The starting design was a nanobody (VHH) modelled against the KH type-2 domain of the GTP-binding protein ERG from Antirrhinum majus, with its CDR loops lying across the target's helices and strands. All structures and binding outcomes were computed, not measured. Residues are numbered sequentially along each chain, not by an antibody scheme.

Target sequence: VHQEIPYGIEHRLMGWKELRDGSLRIEQHFITPKMSQRKILVGKKGSKIGTIGIEANEELRSIFKRNVHLILMVKVK

Starting nanobody: QLQLQESGPGLVKPSETLSLTCTVSGGSGLHPFYAWGWIRQPPGKGLEWIGHIYISGSTYYNPSLENRVTISVDTSKNQFSLKLSSVTAADTAVYYCARMLSLLVRRGLFGYRGQGTLVTVSS

In CDR1, His31, Phe33 and Tyr34 gathered around target Ile52, with Phe33 also reaching target Phe30 and Pro32 meeting target Leu41. In CDR2, Tyr54 and Ser56 rested against target His11 and Gly8, respectively. In CDR3, Arg99 formed salt bridges with target Glu55 and Glu59, while Leu101, Leu104 and Leu109 covered the target's helical Ala56, Leu60, Ile63 and Phe64. Binder Leu103 lay against the target's strand residues Leu13 and Trp16, and binder Arg107 also met Trp16.

Leu104→Asn in CDR3 gave a poorer predicted binder than the starting design. The leucine had contacted target Leu60 and Phe64, and the mutant could not be placed reliably. In this background, a polar amide probably compensated poorly for the lost hydrophobic contact.

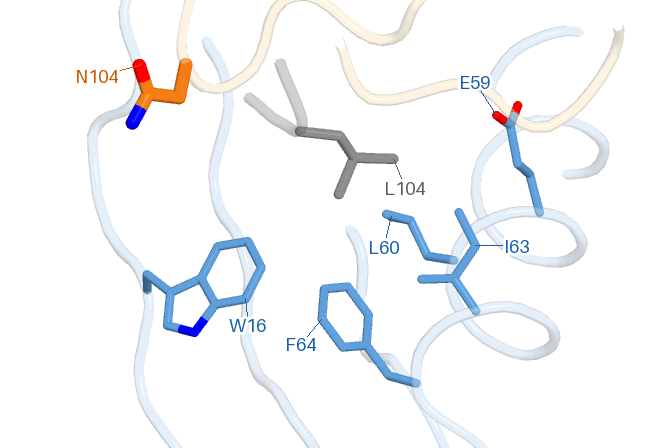
Leu104→Asn, laid onto the earlier design's pose, is shown with the old side chain in gray, the new one in orange and target Trp16, Glu59, Leu60, Ile63 and Phe64 in blue. Dashes in these pictures mark polar contacts in a single prediction; the text counts only contacts that most of the models share.

With Ser28→Gly in CDR1, predicted affinity decreased. The serine had only grazed the target's helical Thr51, Ile52 and Glu55, and no dependable pose emerged for the mutant. Such light contacts explain little, although glycine may have made the loop too flexible.

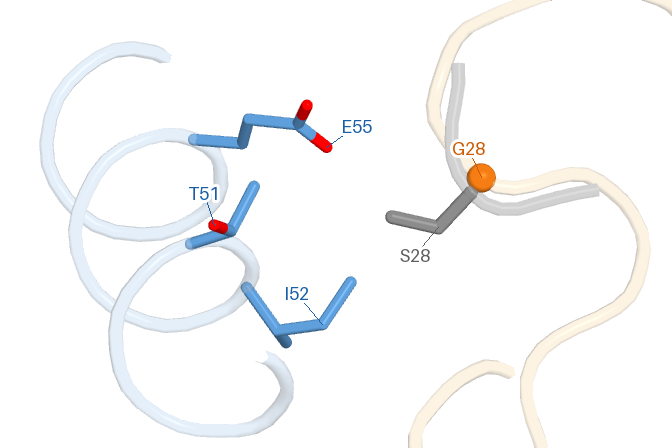
Ser28→Gly is shown beside target Thr51, Ile52 and Glu55.

Arg106→Gly in CDR3 left the modelled interaction about the same. The arginine had brushed target Leu13, and glycine made no persistent contact, suggesting that this side chain contributed little. The starting design remained the running best.

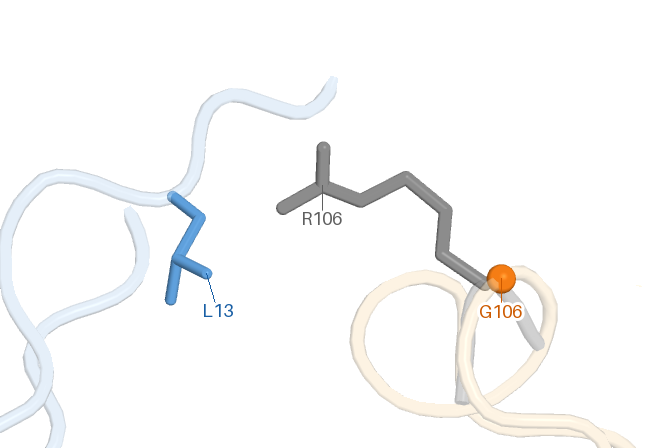
Arg106→Gly is shown near target Leu13.

The design carrying Arg107→Ser in CDR3 underperformed in silico. Arginine had lain against target Trp16, whereas the mutant had no well-defined binding mode. A small polar residue may have offered too little surface to this aromatic part of the target.

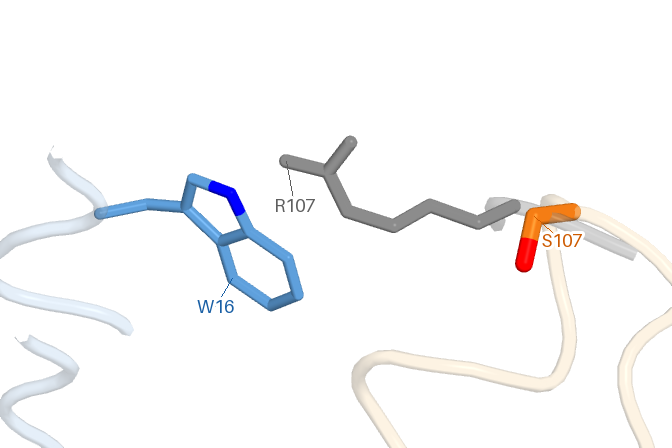
Arg107→Ser is shown with target Trp16.

Leu101→Val in CDR3 weakened the modelled interaction. Leucine had sat against the target's helical Ala56 and Leu60, and the mutant's placement was uncertain. Because valine is also hydrophobic, its shorter reach or the effect of its β-branching on the loop may have been responsible.

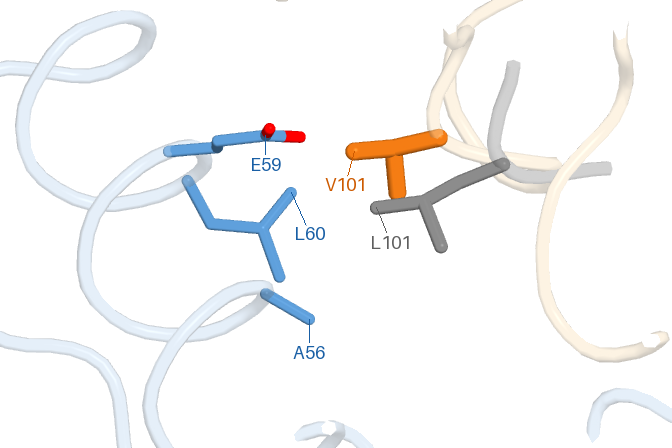
Leu101→Val is shown alongside target Ala56, Glu59 and Leu60.

Leu104→Met lowered predicted affinity. The original contacts with target Leu60 and Phe64 gave way to a complex that could not be modelled with confidence. Hydrophobic character alone apparently did not replace leucine in the starting CDR3, perhaps because methionine is more flexible.

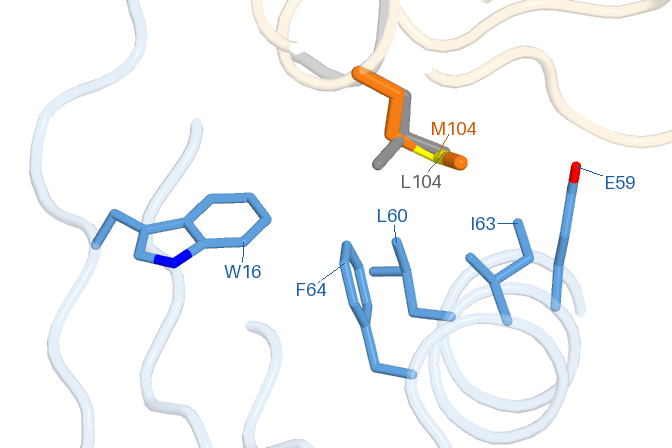
Leu104→Met is shown with target Trp16, Glu59, Leu60, Ile63 and Phe64.

Gly111→Tyr in CDR3 produced a poorer predicted binder. Glycine had made only glancing contact with target Glu59, and the tyrosine design had no reliable pose. The ring may have crowded the interface or disturbed a backbone shape that glycine permitted.

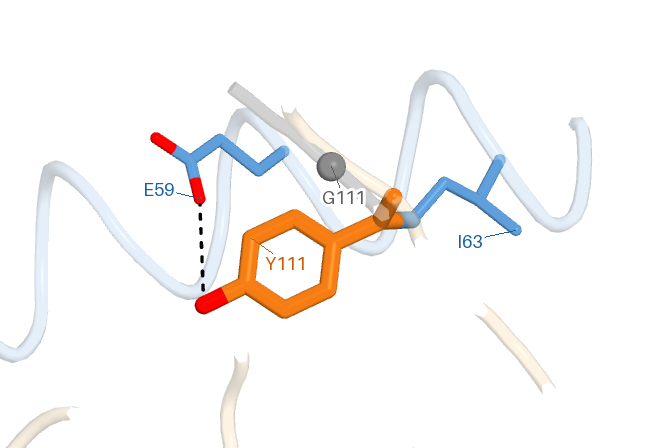
Gly111→Tyr is shown near target Glu59 and Ile63.

With Gly57→Tyr in CDR2, the design outperformed the starting nanobody in silico and became the running best. Neither residue contacted the target consistently, and binder Leu109 lost its contact with target Ile63. The contacts therefore did not explain the gain.

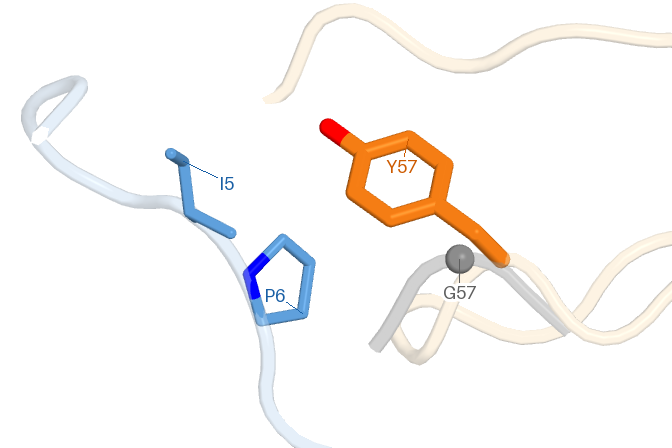
Gly57→Tyr is shown with target Ile5 and Pro6.

Adding Met100→Ala in CDR3 increased predicted affinity, and the mutation was carried forward with Tyr57. Neither methionine nor alanine engaged the target steadily, but contacts shifted elsewhere. Binder Ser102 gained a hydrogen bond to target Gln28, binder Ser28 met target Ile52, and binder Leu104 reached target Ile63. Meanwhile, binder Leu101 lost its contacts with target Ala56 and Leu60. The smaller side chain plausibly acted indirectly, by letting CDR3 settle differently.

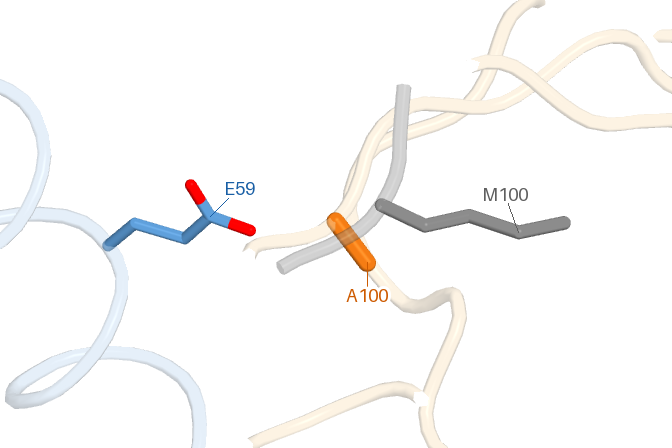
Met100→Ala is shown with target Glu59.

Ile55→Tyr + Arg107→Val gave a much poorer predicted binder than the running best. In CDR2, position 55 exchanged a faint contact with target Tyr7 for one with Ile5. In CDR3, valine lost the arginine's contact with target Trp16 and found no steady replacement. Binder Tyr57, which by then lay against target Tyr7, lost that contact, and binder Leu104 left target Ile63. Binder Ser56 regained target Gly8, and binder Leu101 regained target Ala56 and Leu60. Valine may have been too short, but the effects of the two mutations could not be separated.

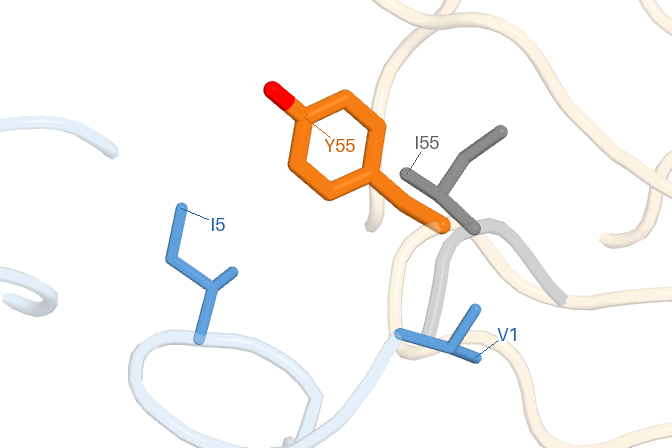
Ile55→Tyr is shown near target Val1 and Ile5.

Ile55→Leu + Arg107→Leu left predicted affinity essentially unchanged, and the pair was not retained. Binder Leu55 skimmed target Ile5 and Tyr7, while position 107 switched from target Trp16 to Phe64. The hydrogen bond from binder Ser102 to target Gln28 disappeared. In this combination arginine was thus dispensable, possibly because leucine found another aromatic partner.

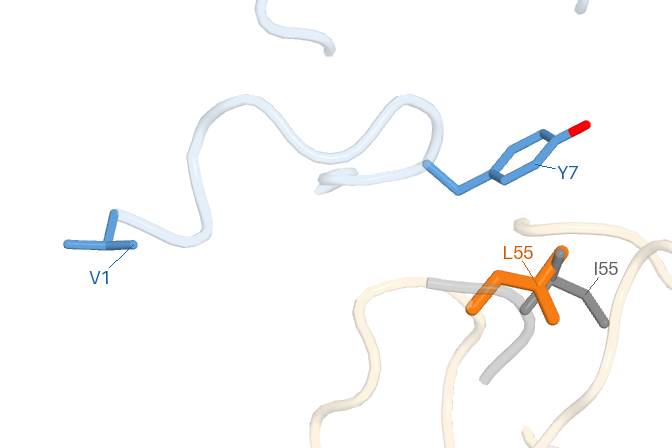
Ile55→Leu is shown near target Val1 and Tyr7.

With Arg107→Phe + Leu109→Val, both in CDR3, the modelled interaction became far weaker. Phenylalanine kept the contact with target Trp16, whereas position 109 moved from target Phe64 to Ile63. Binder Leu101 gained contacts with target Ala56, Glu59 and Leu60, but binder Pro32, Ser102 and Leu104 lost their respective interactions with target Ile9, Gln28 and Ile63. These scattered changes suggested an unfavorable shift in the binder's seating, which could not be assigned to either mutation alone.

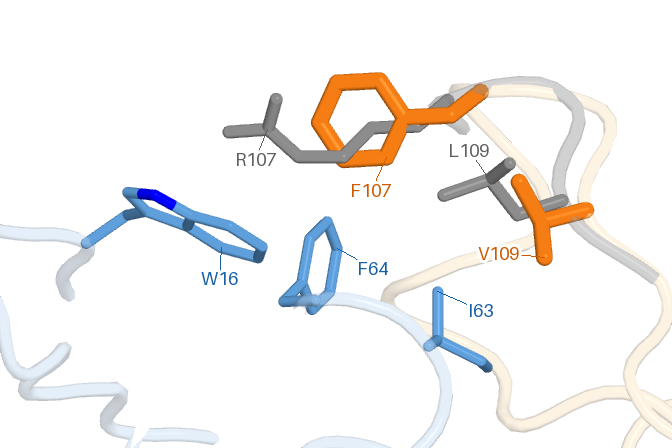
Arg107→Phe + Leu109→Val is shown with target Trp16, Ile63 and Phe64.

Leu103→Phe in CDR3 gave a better predicted binder, which became the running best. Phenylalanine preserved the leucine's contacts with target Leu13, Trp16 and Gln28 and added Ile26 and Leu60, although binder Leu104 lost target Ile63. The larger, flat ring probably filled the mostly hydrophobic space between the target's strands and helix more completely.

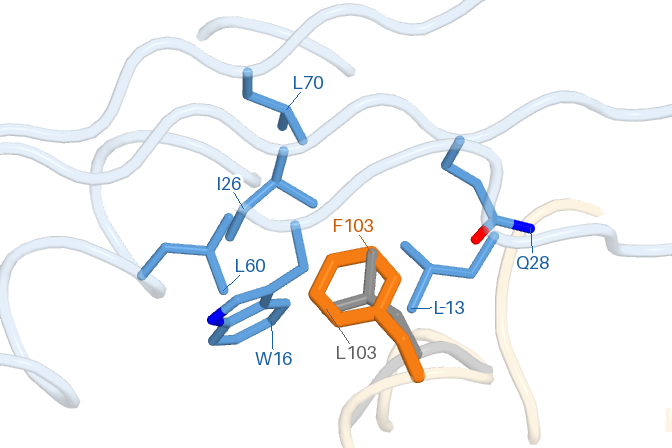
Leu103→Phe is shown among target Leu13, Trp16, Ile26, Gln28, Leu60 and Leu70.

Ser56→Asn + Ser102→Ala decreased predicted affinity sharply. In CDR2, the serine's contact with target Tyr7 was replaced by a hydrogen bond from asparagine to the backbone of target Ile9. In CDR3, alanine stayed against target His11 as serine had, and binder Leu101 gained a contact with target Glu59. Either the altered fit against the target's loop or the missing hydroxyl at position 102 could have outweighed the new hydrogen bond.

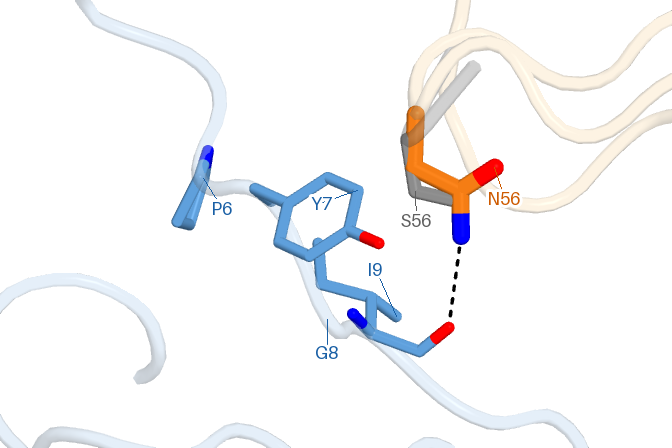
Ser56→Asn is shown beside target Pro6, Tyr7, Gly8 and Ile9.

The Ser102→Tyr design underperformed the running best in silico by a wide margin. Tyrosine kept the contact with target His11, but binder Tyr54, Arg107 and Leu109 lost theirs with target His11, Trp16 and Phe64, respectively. Binder Ser28 gained a backbone hydrogen bond to target Glu55, and binder Leu101 met target Glu59. The bulky ring probably displaced other parts of the interface from a site that had accommodated serine.

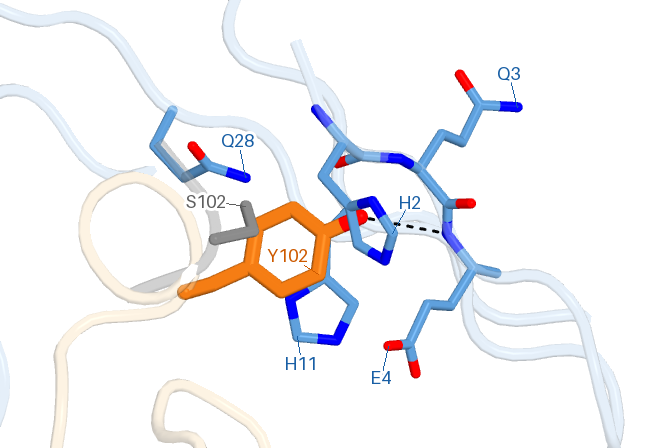
Ser102→Tyr is shown with target His2, Gln3, Glu4, His11 and Gln28.

Leu104→Asn + Tyr112→His, both in CDR3, strengthened the modelled interaction, and the pair was retained. Where leucine had rested on target Leu60 and Phe64, asparagine only brushed these residues and Ile63. Tyrosine had scarcely reached target Glu59, whereas histidine lay against it and formed a hydrogen bond. Binder Ser28 also gained a backbone hydrogen bond to target Glu55. Since Leu104→Asn alone had lowered predicted affinity in the starting design, His112 was a plausible source of the gain. However, it was never tested alone, and the intervening mutations may have changed what position 104 tolerated.

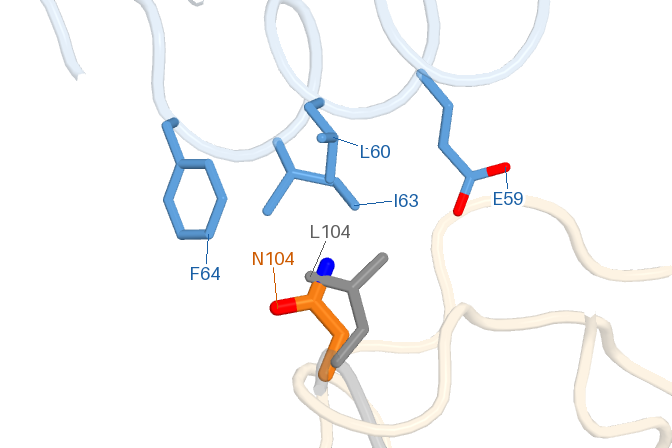
Leu104→Asn is shown beside target Glu59, Leu60, Ile63 and Phe64.

The best design overall carried Gly57→Tyr + Met100→Ala + Leu103→Phe + Leu104→Asn + Tyr112→His. It was a far better predicted binder than the starting nanobody, and its interface was modelled with confidence.

Final nanobody: QLQLQESGPGLVKPSETLSLTCTVSGGSGLHPFYAWGWIRQPPGKGLEWIGHIYISYSTYYNPSLENRVTISVDTSKNQFSLKLSSVTAADTAVYYCARALSFNVRRGLFGHRGQGTLVTVSS

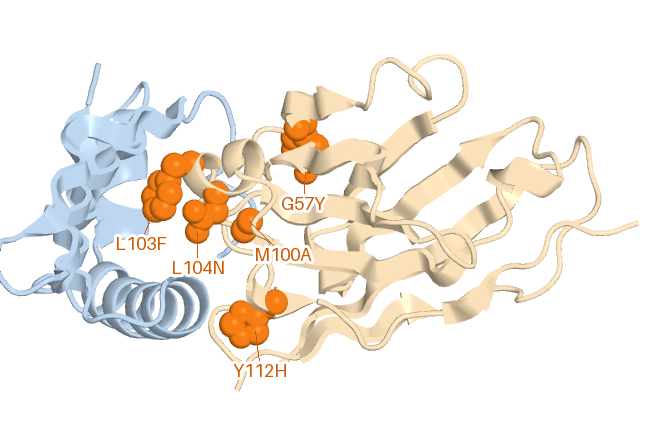
The final complex is shown with the target in pale blue, the binder in pale orange and the side chains that differ from the start as orange spheres.

Taken together, the predictions favored a binder with aromatic anchors between the target's helices and strands. Binder Phe33 lay among target Phe30, Leu41, Ile49, Ile52, Leu72 and Val74, and binder Phe103 among target Leu13, Trp16, Ile26, Gln28 and Leu60. Leucines at binder positions 101 and 109 covered the hydrophobic helical surface, while Arg99, His112 and Ser28 supplied salt bridges or hydrogen bonds at target Glu55 and Glu59. In CDR2, Tyr54 met target His11, and Ile55, Ser56 and Tyr57 lined the target's loop at Pro6 and Tyr7.

The predictions also favored alanine at binder position 100, serine at 102 and arginine at 107, where leucine was tolerated alongside Leu55. Position 104 depended on context, with leucine preferred at the start and asparagine accepted in the final combination. They disfavored tyrosine at 102 or 111, glycine at 28, valine at 101 and serine at 107, and strongly disfavored the pairs Tyr55 with Val107, Phe107 with Val109, and Asn56 with Ala102.